Researcher: The target is the bacterial ribonuclease VapC, and the binder is a 63-residue minibinder.

Target sequence: MRALLDVNVLIALMDAGHAHHQIAMNWLDKNLSSGWASCPITQNGCIRIMSQPSYPGALPVAHVAERLAEASESVEHEFWPDSISLLDSGVFNWSSMLGHRQVTDIYLLTLALQHQARFVTLDRRITIDSVKGATAEQLIYLHG

Starting binder: MKRISPLLAVLIIYRIAKKYKNKDLTPEEVAKEFKKMVKKIGNYDVSFITKEELHERYIKYKQ

What is the site like?

Modeller: It is mostly helical. The target offers a hydrophobic patch, including Leu13, Met14, Met25, Leu32 and Ala71, along with charged Asp29, Glu66, Arg67 and Glu70. Every structure, and every gain, loss or tie in binding, is computed rather than measured.

Researcher: The first trial combines Pro6Met, Tyr44Asn and Arg57Ile. The binder's Pro6, in helix 1, touches target Met14, Ala16 and His21. Its loop Tyr44 hydrogen-bonds to target Glu70, and Arg57, in helix 3, pairs with target Asp29. How does the modelled complex respond?

Modeller: It is predicted to be destabilised, so the start remains the current lead. No reliable pose emerges. Losing the salt bridge and the tyrosine's contact could both matter, but the edits cannot be separated.

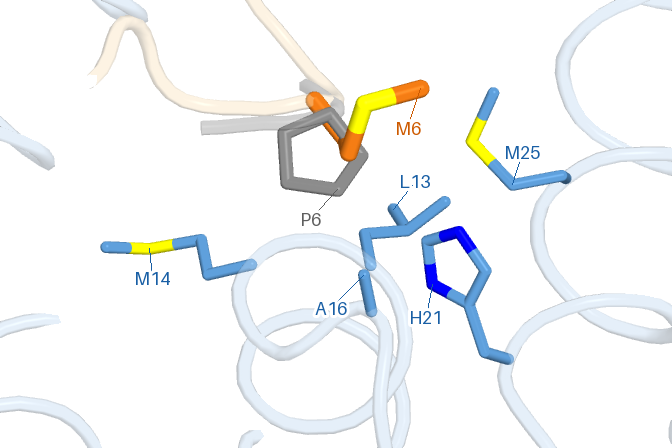
Pro6Met near target Met14, Ala16 and His21, with the old side chain gray, the new one orange and target residues blue. Dashes in these pictures mark polar contacts in a single prediction; some don't hold up in repeat predictions, and the text doesn't count them.

Researcher: Asn43Asp changes a loop residue with no lasting target contact. Does it tend to improve or spoil predicted binding?

Modeller: It improves the prediction and becomes the current lead. Asp43 makes no lasting contact either, so the contacts do not explain the gain.

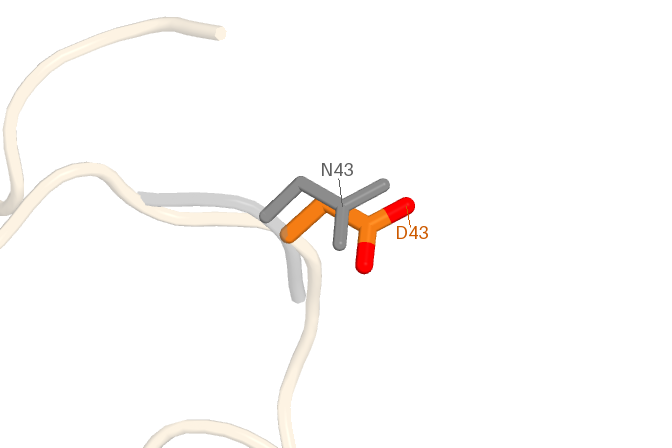
Asn43Asp, with no target residue close enough to draw.

Researcher: Next come Val10Ile, Leu11Ala and Tyr61Trp. In helix 1, Val10 touches target Met25, and Leu11 touches target Leu32, Ala71 and Ser74. Tyr61, in helix 3, hydrogen-bonds to target Asp29. Is the hold reduced?

Modeller: Yes, the predicted hold is greatly reduced, and the binder's placement becomes uncertain. Alanine may leave a hydrophobic gap, and tryptophan lacks the tyrosine's hydroxyl, though neither is tested alone.

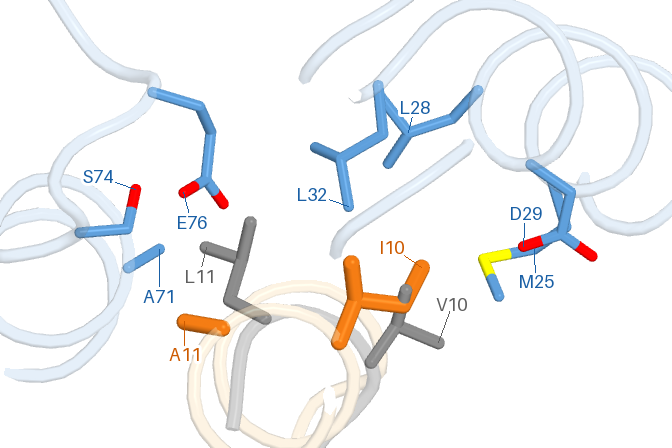
Val10Ile and Leu11Ala near target Met25, Leu32, Ala71 and Ser74.

Researcher: Now take Lys2Asn, Met37Glu and Lys60Leu. Loop Lys2 pairs with target Glu66 but lies near the like charge of target Arg67. Met37, in helix 2, has no steady contact, and Lys60, in helix 3, pairs with target Asp29. Say whether predicted binding rises.

Modeller: It does, and all three are kept. Asn2 only grazes target His63 and Arg67, Glu37 stays clear, and Leu60 rests against Asp29. The binder's Ser5 now meets Arg67. Two salt bridges go, so relief of repulsion or the new packing may compensate.

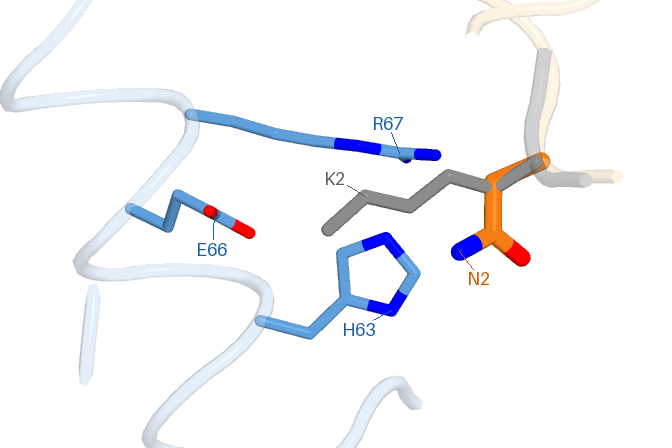
Lys2Asn near target His63, Glu66 and Arg67.

Researcher: Consider Ser5Pro, Tyr14His and Leu54Ile. Loop Ser5 touches target Arg67, while Tyr14, in helix 1, lies against target Leu32, Ser33 and Glu76. Leu54, in helix 3, has no steady contact. Is this a stronger or weaker candidate?

Modeller: Much weaker, by prediction, with no dependable pose. Histidine's smaller, more polar ring may cover Leu32 poorly, or proline may strain the start of helix 1.

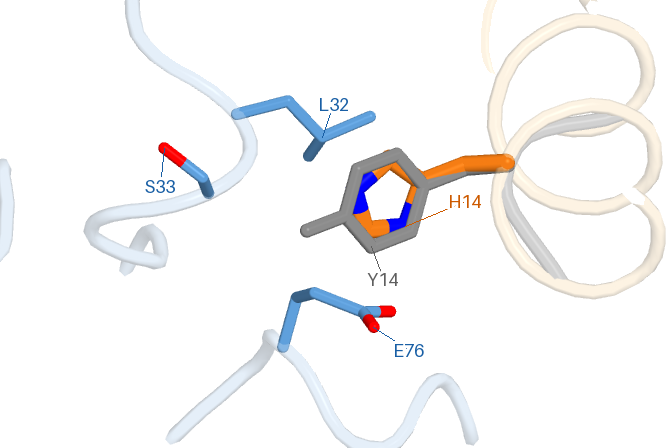
Tyr14His, laid onto the earlier design's pose, near target Leu32, Ser33 and Glu76.

Researcher: Are Leu7Tyr, Leu11Lys and Tyr44Phe bad news for binding? Leu7, in helix 1, meets target Leu13, Met14 and Ala71. Leu11 also meets Ala71, and Tyr44 bonds to target Glu70.

Modeller: Yes, predicted binding suffers badly, and the binder finds no clear position. Plausible causes are crowding at position 7, a charge in the hydrophobic patch, and the missing hydroxyl at 44.

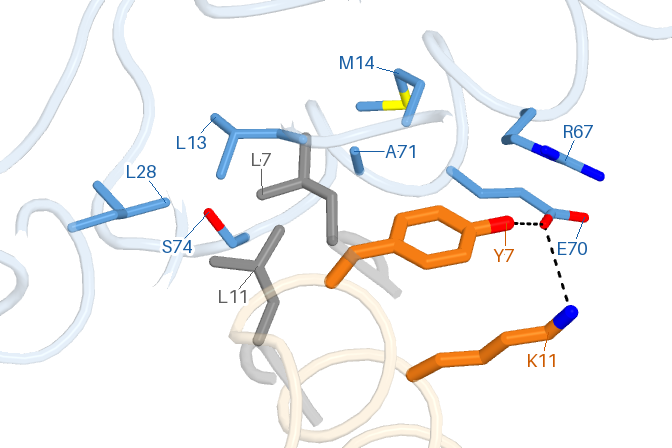
Leu7Tyr and Leu11Lys near target Leu13, Met14, Ala71 and Ser74.

Researcher: Ser5Asp alone replaces the serine beside target Arg67. What happens to the bound state?

Modeller: It is predicted to be strongly destabilised. Asp5 forms a salt bridge with Arg67, but the binder's Pro6 loses target Met14. The new pairing may pull the helix tip away from its hydrophobic contact.

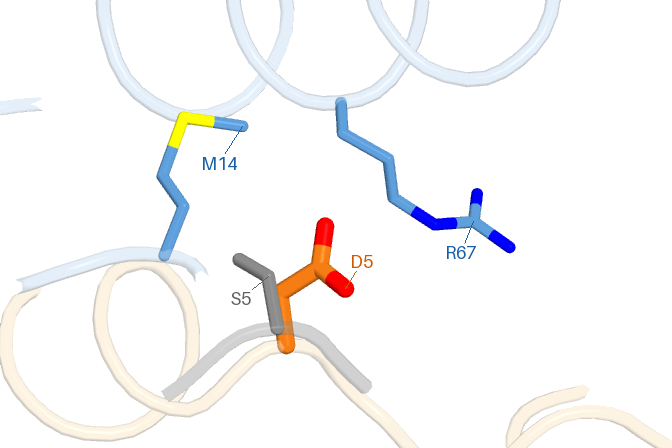
Ser5Asp near target Met14 and Arg67.

Researcher: Tyr14Ser removes the ring lying against target Leu32, Ser33 and Glu76. Does that help or harm?

Modeller: It harms predicted binding. The binder adopts a different pose, with Ser14 hydrogen-bonded to target Arg67. The ring probably helps fix where helix 1 sits.

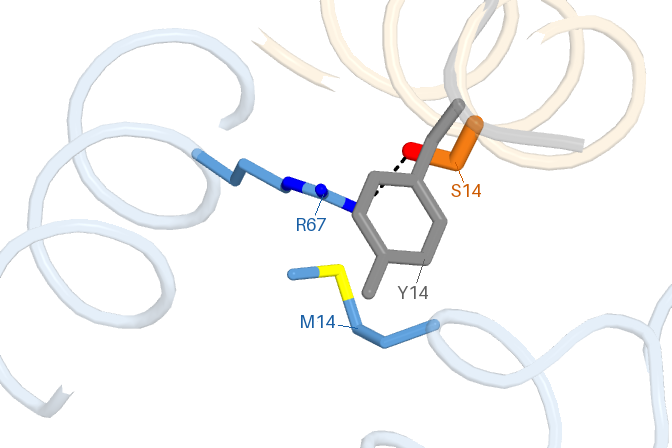
Tyr14Ser near target Met14 and Arg67, with the old binder laid onto the new pose.

Researcher: Then come Pro6Leu, Leu8Phe and Tyr44Phe. Pro6 sits by target Met14, Ala16 and His21, while Leu8, in helix 1, and Tyr44 both contact target Glu70. Does the grip loosen?

Modeller: Yes, the predicted grip is far weaker, and no pose can be trusted. Larger side chains may not fit at 6 and 8, and phenylalanine at 44 cannot supply tyrosine's hydrogen bond.

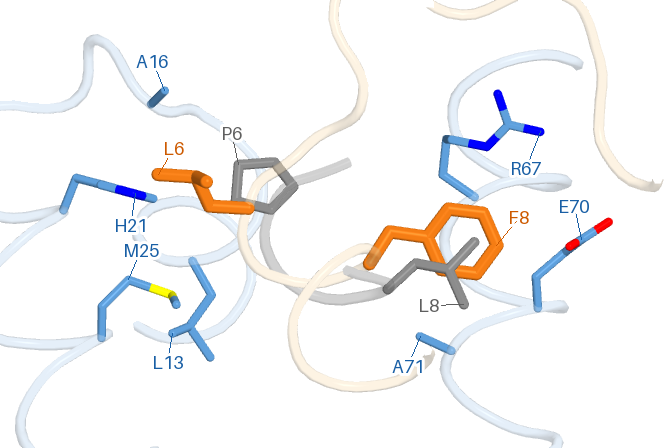
Pro6Leu and Leu8Phe near target Ala16, His21 and Glu70.

Researcher: Take Arg3Gln, Pro6Ala and Leu11Ile. Loop Arg3 makes a backbone hydrogen bond with target Arg67, and Pro6 and Leu11 lie along the hydrophobic patch. Say whether these raise predicted binding.

Modeller: They lower it sharply, leaving the placement unresolved. Alanine offers less surface than proline, and isoleucine branches closer to the backbone than leucine, so shape may matter as much as hydrophobicity.

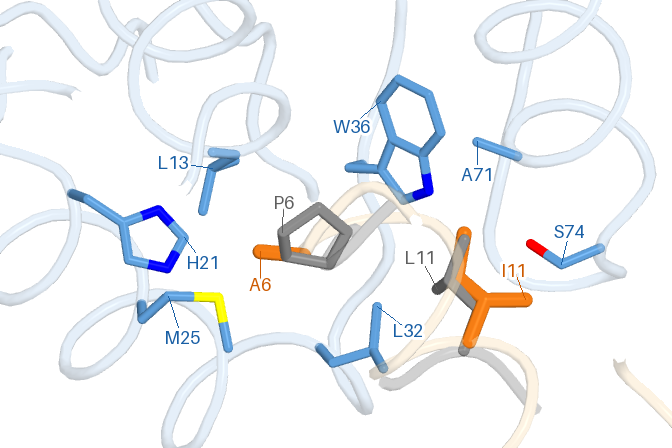
Leu11Ile and Pro6Ala near target His21, Leu32, Ala71 and Ser74.

Researcher: Ser5Asp now comes with Tyr14Phe and Gly42Lys. Ser5 touches target Arg67, Tyr14 covers target Leu32, Ser33 and Glu76, and loop Gly42 has no steady contact. Stronger or weaker?

Modeller: Stronger in the prediction, and this becomes the current lead. Phe14 keeps the ring's contacts, Lys42 forms a salt bridge with target Glu66, and the binder's Leu11 gains target Trp36. Asp5 only brushes target Met14 and Arg67. Since it fared badly alone, its partners probably offset it or alter its effect.

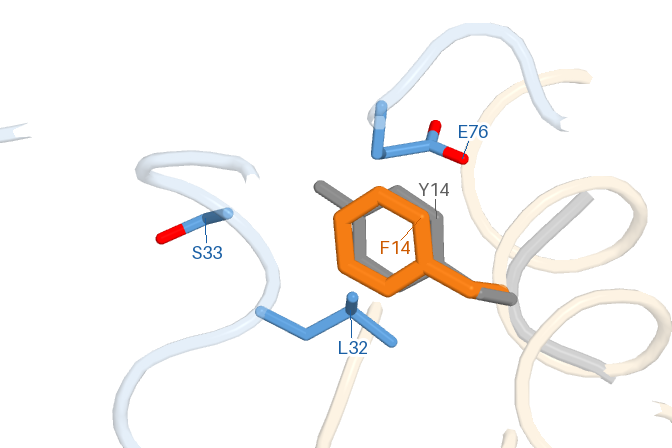
Tyr14Phe near target Leu32, Ser33 and Glu76.

Researcher: Asn2Glu and Ile49Val are in loops, and Leu54Ile is in helix 3. None of the old residues has a steady target contact. Is this bad news?

Modeller: No, it is neutral news for predicted binding, and the current lead stays. Glu2 pairs with target Arg67, while the other two remain out of contact. An exposed salt bridge may barely repay the cost of shedding water.

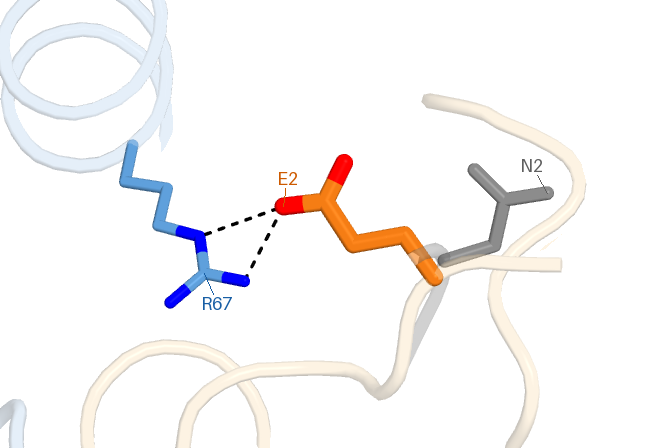
Asn2Glu near target Arg67.

Researcher: Next are Pro6His, Leu11Met and Ile41Phe. Pro6 touches target Met14, Ala16 and His21, and Leu11 touches target Leu32, Trp36, Ala71 and Ser74. Ile41, in helix 2, touches target Glu70. How is the complex affected?

Modeller: It is predicted to be much less stable. His6 trades Met14 for target Met25, Met11 trades Trp36 and Ser74 for target Glu76, and Phe41 keeps Glu70. The binder's Asp5 pairs with target Arg67, and its Tyr61 reaches Leu32. These gains apparently cannot replace the original hydrophobic fit.

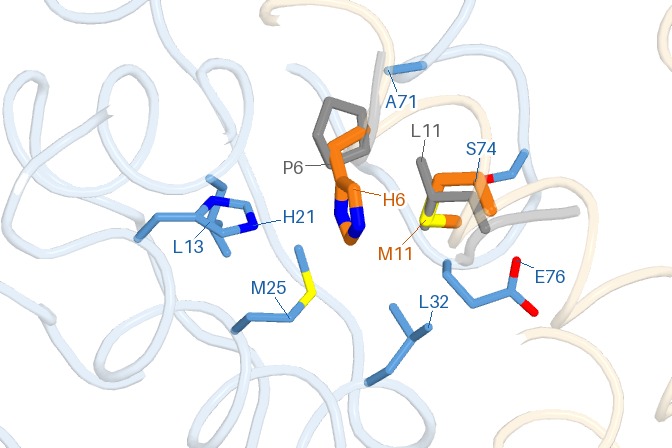
Pro6His and Leu11Met near target His21, Met25, Leu32 and Ala71.

Researcher: Phe14Leu replaces the ring against target Leu32, Ser33 and Glu76. Does it improve or spoil binding?

Modeller: It spoils predicted binding. The pose changes, bringing Leu14 against target Met14 and Arg67. Hydrophobicity alone seems insufficient here without a broad, flat ring.

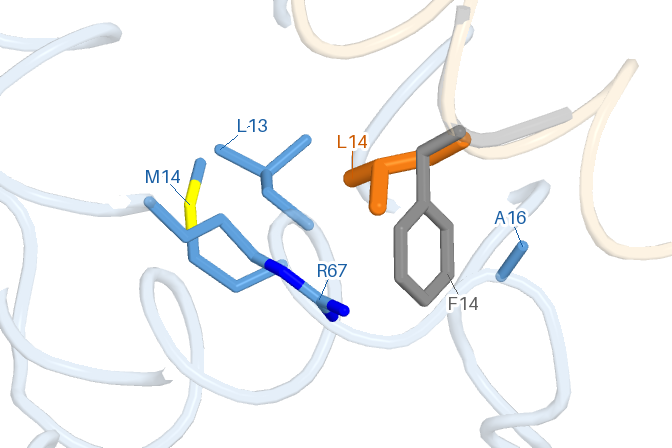
Phe14Leu near target Met14 and Arg67, with the old binder laid onto the new pose.

Researcher: What about Arg15Lys, Ile41Val and His55Lys? Ile41 touches target Glu70, while Arg15, in helix 1, and His55, in helix 3, lack steady contacts. Does the hold weaken?

Modeller: No, the predicted hold becomes firmer, and all three join the current lead. Val41 still touches Glu70, and neither lysine engages the target steadily. The contacts leave this gain unexplained.

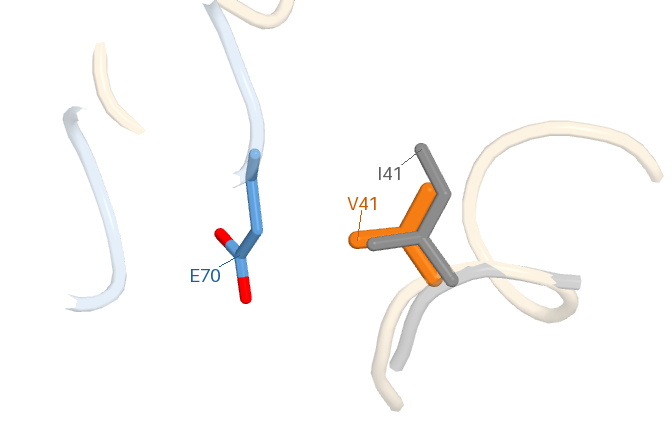
Ile41Val near target Glu70.

Researcher: Take Leu7Trp, Phe14Leu and Arg57Asp. Leu7 meets target Leu13, Met14 and Ala71, Phe14 covers target Leu32, and Arg57 pairs with target Asp29. Say whether predicted binding goes up.

Modeller: It falls steeply, with no credible pose. Phe14Leu is already unfavourable alone. Tryptophan may also overfill the space at 7, and Asp57 would face a like charge.

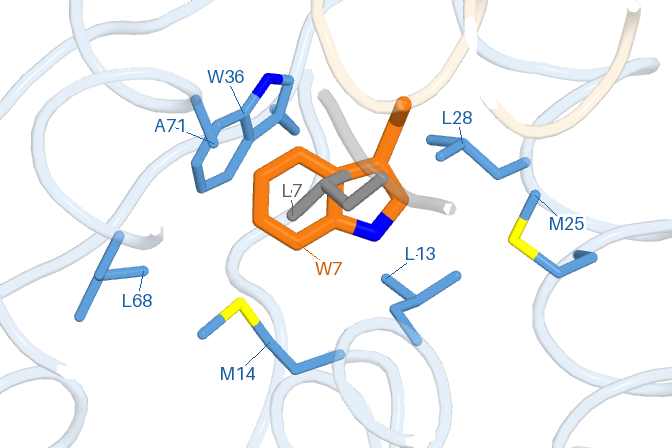
Leu7Trp near target Leu13, Met14 and Ala71.

Researcher: Phe14Lys again changes the residue against target Leu32, Ser33 and Glu76. Would that be a stronger or weaker candidate?

Modeller: Far weaker, the prediction says, and the binder has no settled placement. Lysine might in principle pair with Glu76, but a flexible, charged chain seems a poor substitute for the ring.

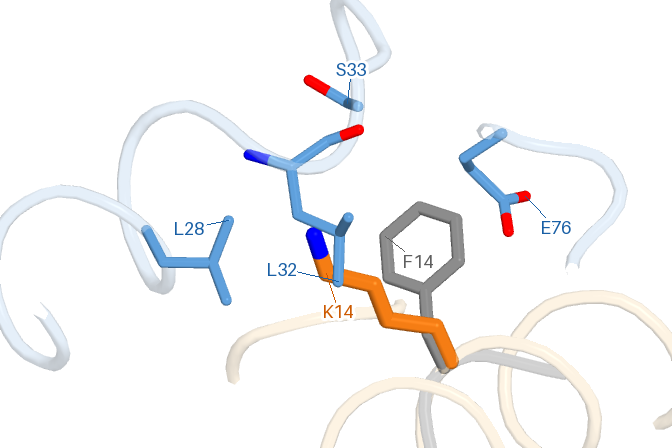
Phe14Lys, laid onto the earlier design's pose, near target Leu32, Ser33 and Glu76.

Researcher: Consider Lys42Glu, Tyr44Glu and Arg57Tyr. The old residues bond to target Glu66, Glu70 and Asp29, respectively. Bad news for binding?

Modeller: Yes, predicted binding suffers severely, and the pose is unreliable. Two acids would now face target acids, and Tyr57 cannot form a salt bridge, so charge mismatch is a likely cause.

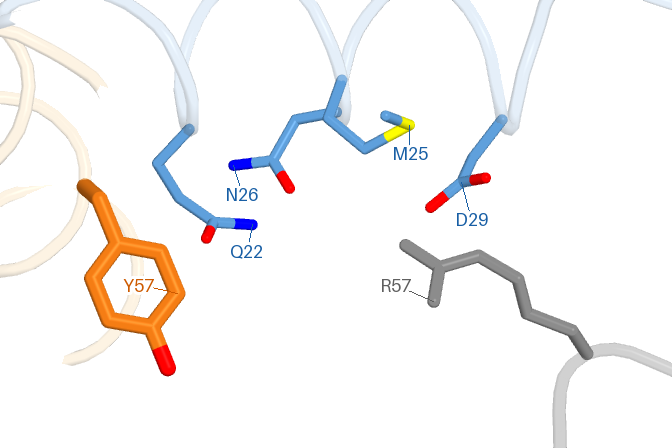
Arg57Tyr, laid onto the earlier design's pose, near target Met25, Asn26 and Asp29.

Researcher: Which design is best overall?

Modeller: The one completed by Arg15Lys, Ile41Val and His55Lys. It also carries Lys2Asn, Ser5Asp, Tyr14Phe, Met37Glu, Gly42Lys, Asn43Asp and Lys60Leu. It is predicted to bind far better than the start, with a confidently modelled interface.

Final binder: MNRIDPLLAVLIIFKIAKKYKNKDLTPEEVAKEFKKEVKKVKDYDVSFITKEELKERYILYKQ

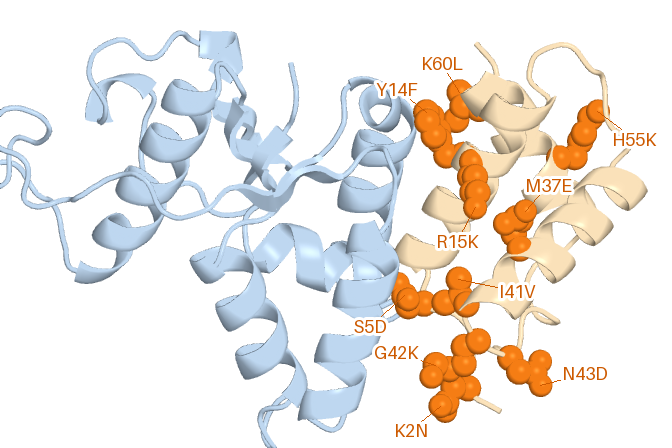
The final complex, with the target pale blue, the binder pale orange and side chains that differ from the start as orange spheres.

Researcher: So what does this target want from a binder?

Modeller: The predictions favour a closely fitting hydrophobic face on helix 1: the binder's Pro6, Leu7, Val10 and Leu11, with phenylalanine or tyrosine at 14. Position 14 has the clearest evidence, since the others change only in groups.

Around that face, they favour partners for the target's acids: Lys42 for Glu66, Tyr44 for Glu70, and Arg57 and Tyr61 for Asp29. The binder's Leu8 and Val41 add packing against Glu70, and Leu60 against Asp29.

They argue against losing the ring at 14, resizing or charging the hydrophobic face, and placing acids opposite target acids. Extra salt bridges to target Arg67 bring no predicted gain in any design that forms one.